# Fitting a minibinder to a biotin carboxyl carrier protein

The surface this binder covers combines a helical stretch, made of arginines, leucines and alanines, with neighbouring strands and loops. It belongs to the biotin carboxyl carrier protein subunit of acetyl-CoA carboxylase from Chloroflexota. All structures and binding changes described here are computational predictions, not observations.

Target sequence: MTSEIYFAEVEGKEYQIEILSETRVVINGASHEIDYQPLKKHSSCSLLVDGKSFEPNTYQENGGWEIILTGKRFNVLVEDERERRLRLAAGESTLQEGRYILKSPMPGLVIDIPVKVGDQVVEGQVLLILESMKMQNELTAPRDGKIARIQAKVNDNVERKETLLILE

Starting 72-residue binder: NEAYEELRESAEELAEELEEENGEDYYIRYESYRYEGRIYYEALIYDEDGDLAASALVASDSSNIHIFRRRQ

The predicted pose of the binder on its target:
Amino acid sequence: MTSEIYFAEVEGKEYQIEILSETRVVINGASHEIDYQPLKKHSSCSLLVDGKSFEPNTYQENGGWEIILTGKRFNVLVEDERERRLRLAAGESTLQEGRYILKSPMPGLVIDIPVKVGDQVVEGQVLLILESMKMQNELTAPRDGKIARIQAKVNDNVERKETLLILE
Amino acid sequence: NEAYEELRESAEELAEELEEENGEDYYIRYESYRYEGRIYYEALIYDEDGDLAASALVASDSSNIHIFRRRQ
Repeated sequence: MTSEIYFAEVEGKEYQIEILSETRVVINGASHEIDYQPLKKHSSCSLLVDGKSFEPNTYQENGGWEIILTGKRFNVLVEDERERRLRLAAGESTLQEGRYILKSPMPGLVIDIPVKVGDQVVEGQVLLILESMKMQNELTAPRDGKIARIQAKVNDNVERKETLLILE
Repeated sequence: NEAYEELRESAEELAEELEEENGEDYYIRYESYRYEGRIYYEALIYDEDGDLAASALVASDSSNIHIFRRRQ
């Protein structure tokens, strides 16, 4: 059986989840034994993790999941590798009044910024390289323009939707 | 269509680059997806072990090809 890899974001922290089997998962490199049983009523389930019992309630909401566990509410974004690549390609950047504001599509580390303020760039030109969960993503110019501002620095840790640079 | 042909050319170049860098063969598989109202083409580049090493992805109505590489 091919293992399945998922990415989850909870309270600004990203988790890589590899499902090895029905009873074994790896979360951020740490192996866990699990037993998951959906309950027939409502959105609750029975979940054992390394012998410890949990009974979360799960609700799918706009763009994510809401988990209620032990009276605490968590908002969770979940995607698999294919969904992650499609989301990055579709862009989370905002085009405003002839300016393009490049925002980070995910939490990550800025590896390289191969442009400088004042540079003319063309559509498809790499503006910044972001690494998350061992995957490098080349963030490209959506059109021709000039680099007006660069807010990010190489080796910065950035969050989802953080402004990285502005193209005019 | 132009987006698919440009994707194929970019993917072939990327696979050749990986072969030169790592000294092994790479294999390309093409997929298409409907996502948020657009059609996307993706070229998936696998190493000899069948593990995904890289991909290239483009919307069918765009020339902006997105490259994803796994860190070595």

Residues numbered up to 72 below are the binder's, and higher numbers are the target's. Initially, the binder's Tyr33, Tyr35 and Tyr40 gather around target Leu86, Glu42 pairs with target Arg85, and the fourth strand reaches both the target's helix and its strands. Each mutant is built from, and compared with, the working design, meaning the best so far.

## The sheet facing the target helix

When Y40L, S55Y, S62Y and H66Y go into the binder, predicted affinity falls. Beforehand, Tyr40 rests on target Leu86, His66 hydrogen-bonds to the backbone of Ala89, and the two serines graze Arg85 and Glu123. The mutant cannot be placed reliably. Three new tyrosines may crowd the interface, but no single swap can be blamed.

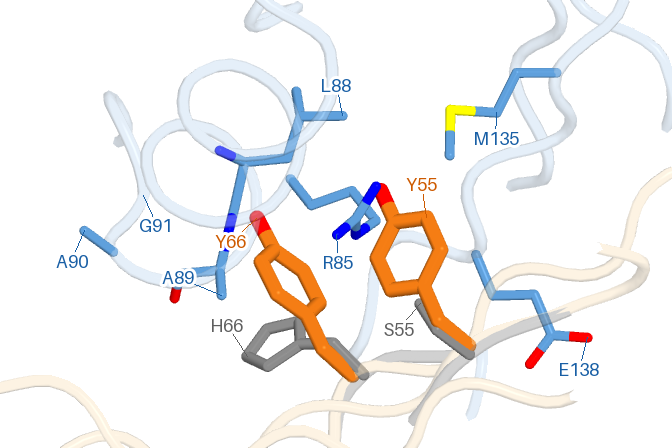
H66Y and S55Y overlaid on the earlier pose near target Arg85, Leu88 and Ala89, with old side chains gray, new ones orange and target residues blue. These views use one predicted model apiece and draw its polar contacts as dashes; the text follows the consensus of the predictions, so the two can differ.

The model estimates that Y35M diminishes binding. Tyr35 lies against target Leu86, Arg87 and Ala90, whereas the methionine mutant has no dependable pose. A flexible chain probably substitutes poorly for the broad ring.

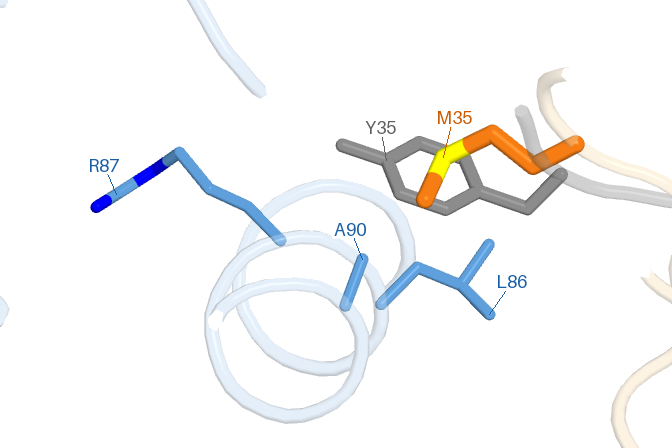
Y35M beside target Leu86, Arg87 and Ala90.

Per the model, binding after E42D, N64Q and F68L moves downward. The original residues supply the salt bridge to target Arg85, a hydrogen bond to Thr140, and packing against Arg85, Leu88 and Met135. The new arrangement is uncertain, though altering the reach of two polar side chains could misalign them.

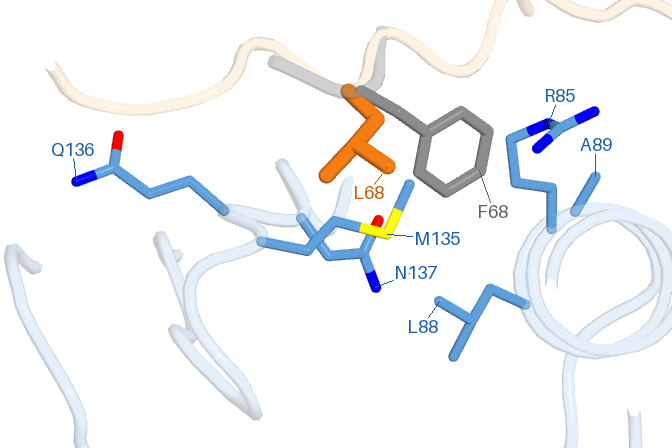
F68L overlaid on the earlier pose among target Arg85, Leu88, Met135 and Asn137.

## The binder's helix and fourth strand

After E16R, the binder is predicted to bind about as before. Neither side chain at this helical position makes a lasting target contact, which fits the indifference to charge. The starting sequence remains the working design.

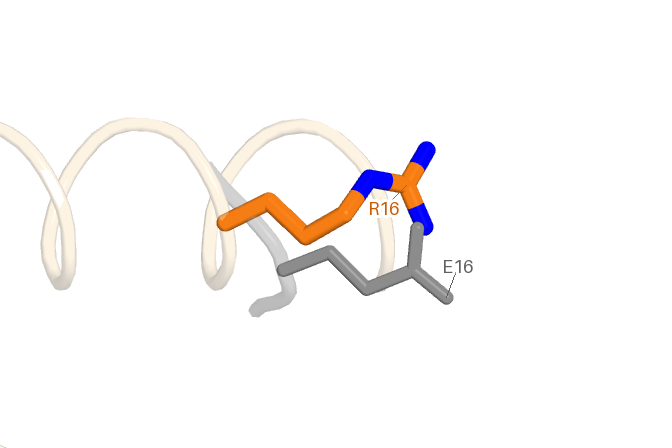
E16R, with no target residue near enough to draw.

With N22Y, A56V and F68L, predicted affinity rises, and this mutant becomes the working design. Positions 22 and 56 stay out of steady contact. Leu68 keeps the phenylalanine's partners and adds target Asn137, while Ile67 gains a backbone hydrogen bond to Glu138. Leu57 loses its contact with Leu86, and Arg70 its salt bridge to Glu81.

The smaller leucine may let the fourth strand settle against the target's strand. However, F68L also appears with E42D and N64Q in a mutant predicted to be weaker, and is never tested alone, so the credit belongs to the combination.

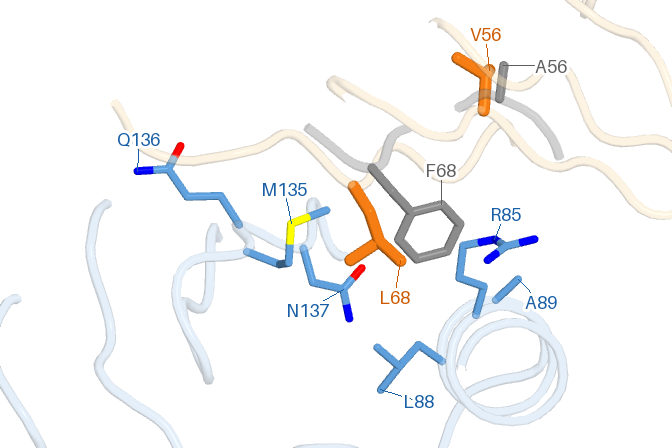
F68L and A56V with target Arg85, Leu88, Met135 and Asn137.

The model estimates that Y40R, E42Y, L57I and L68V greatly diminish binding. In the working design, Tyr40 covers target Leu86 and Ala90, while Glu42, Leu57 and Leu68 all meet Arg85. No trustworthy pose emerges for the mutant. Removing an acid and adding an arginine plausibly suits this arginine-rich helix badly, and the other swaps may disturb packing.

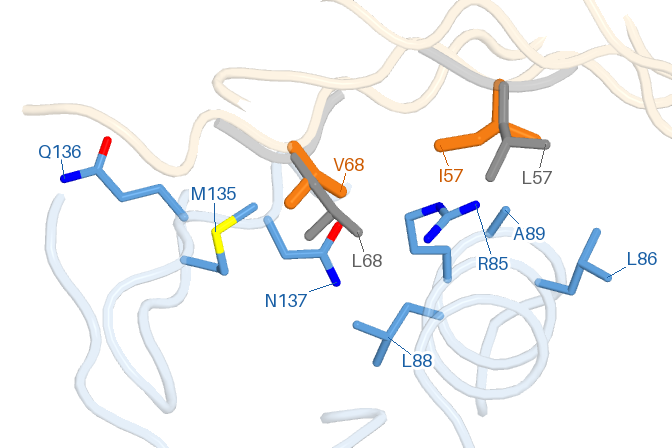
L68V and L57I overlaid on the earlier pose near target Arg85, Leu88, Ala89 and Met135.

Modelled binding after R70F moves sharply upward, and the swap is carried forward. Both side chains lie against target Met135, but a nonpolar ring is probably the better partner for methionine, and it removes a positive charge near Arg85 and Lys134. Neighbouring Arg69 gains a salt bridge to Glu138, although Tyr35 loses its packing with Ala90, and Arg71 its packing with Glu131.

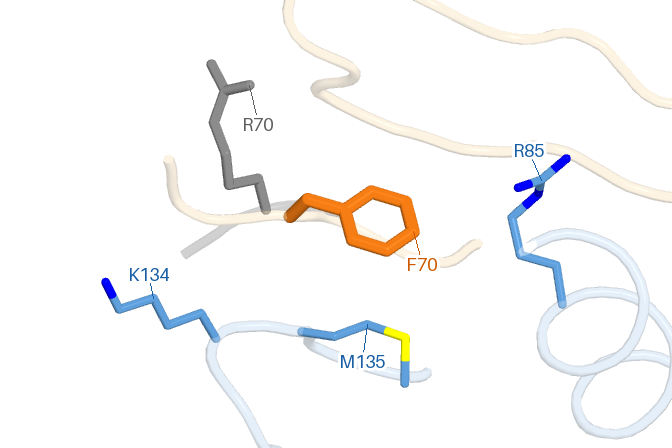
R70F beside target Arg85, Lys134 and Met135.

## The rim and outer surface

After E2R, the binder is expected to bind more loosely. Position 2, in the binder's helix, has no persistent target contact in either form, so the contacts do not explain the loss.

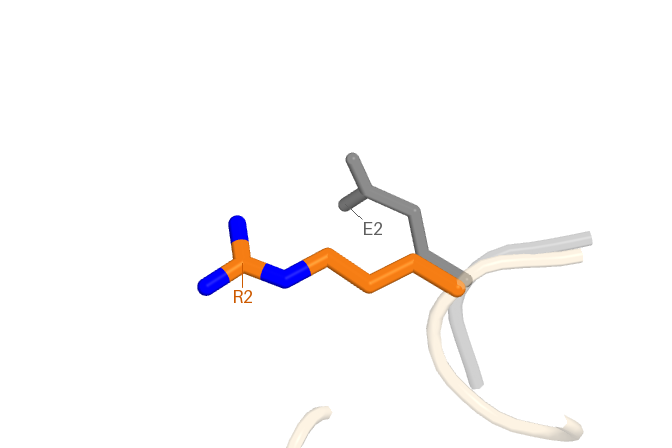
E2R, with no target residue within drawing range.

When E21R, D47N and S63N are introduced, predicted affinity falls steeply. Positions 21 and 47 remain off the interface, and position 63 only brushes target Glu123 either way. Asn64 loses a hydrogen bond to the backbone of Ala141, while Tyr35 regains Ala90. These small shifts hardly account for so large a drop.

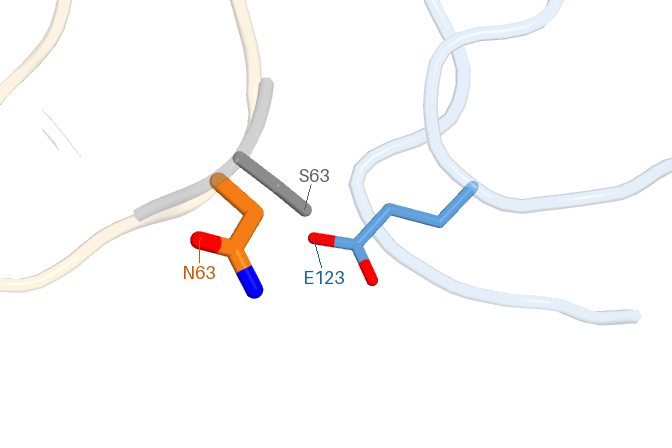
S63N beside target Glu123.

By the model's estimate, E36Q greatly weakens binding. This loop residue goes from no stable contact to a glancing one with target Ala90. The acid might offer longer-range attraction to the target's arginines, but direct contacts give no explanation.

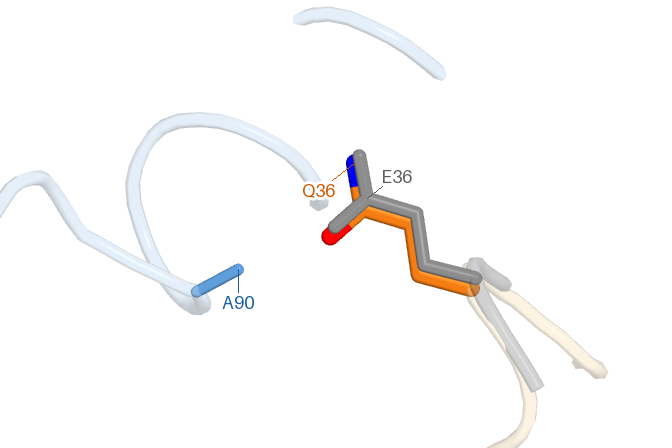
E36Q beside target Ala90.

## The strands around target Arg85

Per the model, binding after L44D, H66T and L68F moves far downward. In the working design, Leu44 skims target Arg85, His66 touches Leu88 and Ala89 and hydrogen-bonds to Asn137, and Leu68 sits between the target's helix and strand. The mutant's placement is unresolved, so disruption of this junction is only an inference.

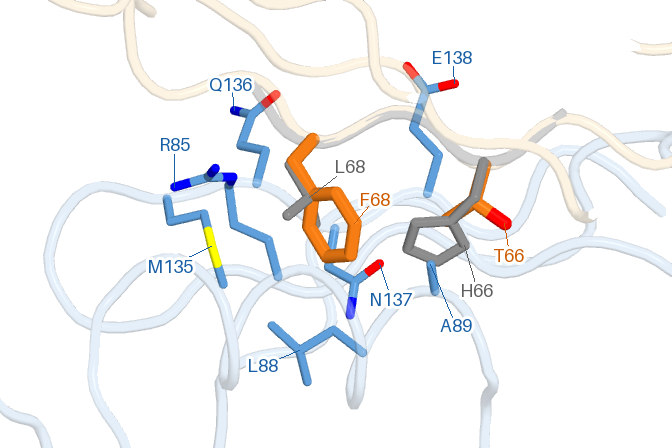
L68F and H66T overlaid on the earlier pose near target Leu88, Ala89, Met135 and Asn137.

After Y35M, S55Y and H66N, the binder is predicted to bind far more loosely. The swaps replace the ring against target Leu86 and Arg87, add bulk beside Arg85, and alter the partner of Leu88, Ala89 and Asn137. Y35M is unfavourable alone in the starting design, but without a credible pose the shares here are unknown.

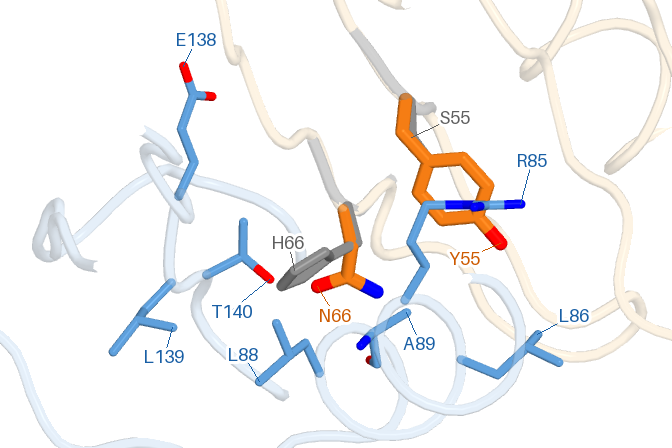
H66N and S55Y overlaid on the earlier pose near target Arg85, Leu88, Ala89 and Glu138.

With L52F, S63I, L68F and F70R, predicted affinity drops heavily. Leu52 and Ser63 make only marginal contact, with target Arg85 and Glu123, whereas Leu68 and Phe70 both engage Met135. The mutant has no well-defined pose. Undoing R70F is a likely contributor, though it is not isolated here.

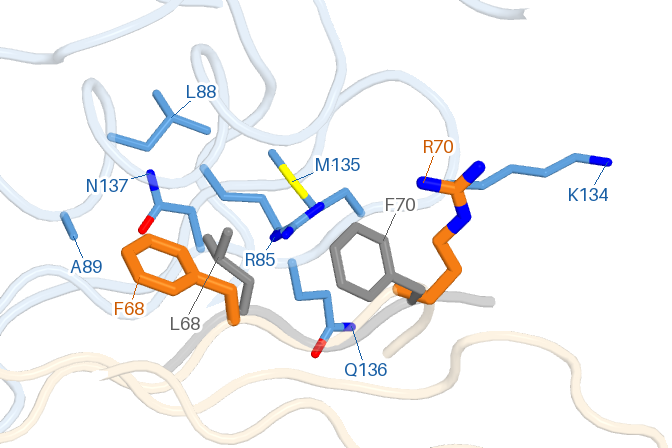
L68F and F70R overlaid on the earlier pose near target Arg85, Leu88, Lys134 and Met135.

## Charges behind the interface

The model estimates that E16R, now in the working design that carries Phe70, leaves binding essentially unchanged. Again neither residue holds a target contact, and Glu16 stays.

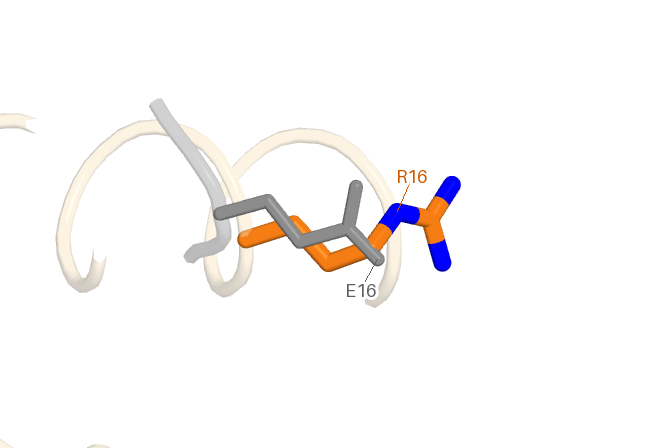
E16R, with no target residue close enough to appear.

Computed binding after E6A, E9R, D47N and D51N moves upward, and all four swaps join the working design. None of these positions steadily touches the target before or after. Reducing the binder's considerable negative charge may help, yet E2R, E36Q and the earlier mutant containing D47N also reduce it and fare worse. The cause remains open.

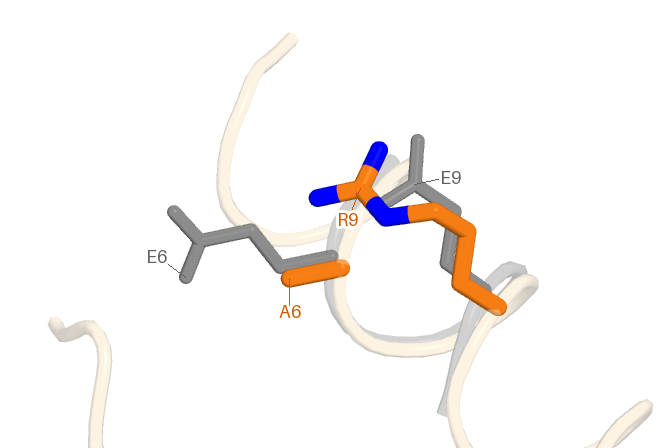
E6A and E9R, with no target residue nearby to draw.

## Aromatic positions across the sheet

After Y33E, the binder is expected to bind much more loosely. Like the tyrosine, Glu33 contacts target Arg82 and Leu86, and it even adds a salt bridge to Arg82. Elsewhere, Tyr40 gains Ala90 and Asn64 loses its bond to Ala141. Presumably the exposed ion pair cannot repay the loss of a ring over nonpolar Leu86.

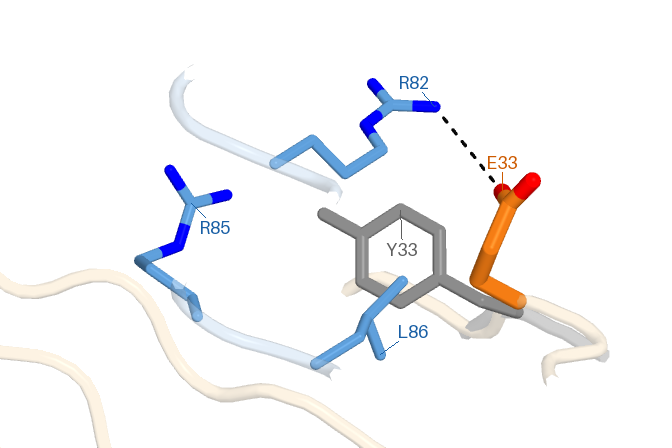
Y33E beside target Arg82, Arg85 and Leu86.

When Y40H, E42V, H66F and F70V go into the binder, predicted affinity falls sharply. The replaced residues engage target Leu86, Arg85, Ala89 and Met135, respectively, and the mutant cannot be positioned with confidence. Valine can supply neither the salt bridge at 42 nor the ring at 70, which may explain part of the loss.

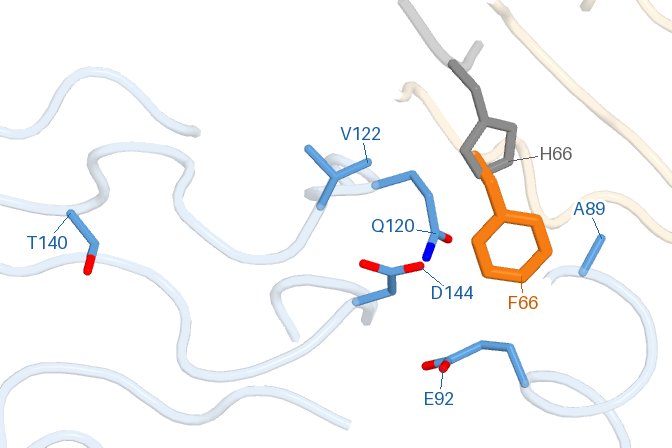
H66F with target Ala89, Glu92, Val122 and Thr140.

## What the target wants

The best design combines E6A, E9R, N22Y, D47N, D51N, A56V, F68L and R70F. It is predicted to bind far better than the start, with a confidently modelled interface.

Final sequence: NEAYEALRRSAEELAEELEEEYGEDYYIRYESYRYEGRIYYEALIYNEDGNLAASVLVASDSSNIHILRFRQ

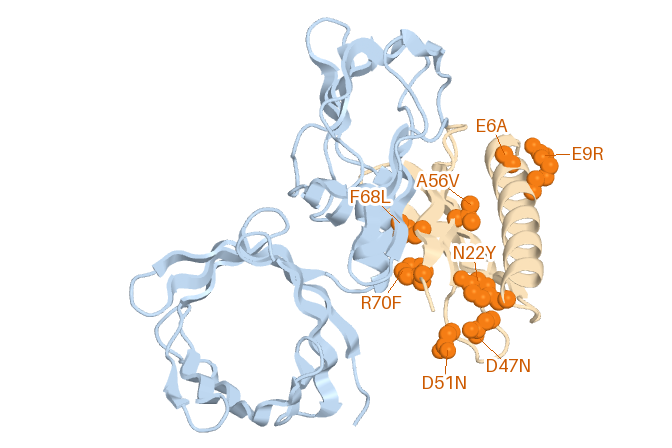
The final complex, with the target pale blue, the binder pale orange and side chains that differ from the start as orange spheres.

Along the target helix, the predictions favor broad rings around Leu86. Single swaps support tyrosine at binder positions 33 and 35, while the evidence for Tyr40, and for Glu42 opposite Arg85, comes only from combined swaps. The same caution applies to Leu57 and His66 against Ala89, and to Leu68 between helix and strand.

Along the target strand, they favor phenylalanine over arginine at position 70, against Met135. Binder Ile67, Arg69 and Arg71 make backbone hydrogen bonds to target Glu138, Gln136 and Lys134. The two arginines also pair with Glu138 and Glu131, and Asn64 hydrogen-bonds to Thr140 and Ala141.

The predictions argue against trading a packed ring for a salt bridge, replacing several central contacts at once, or assuming that peripheral acids such as Glu2 and Glu36 are free to change.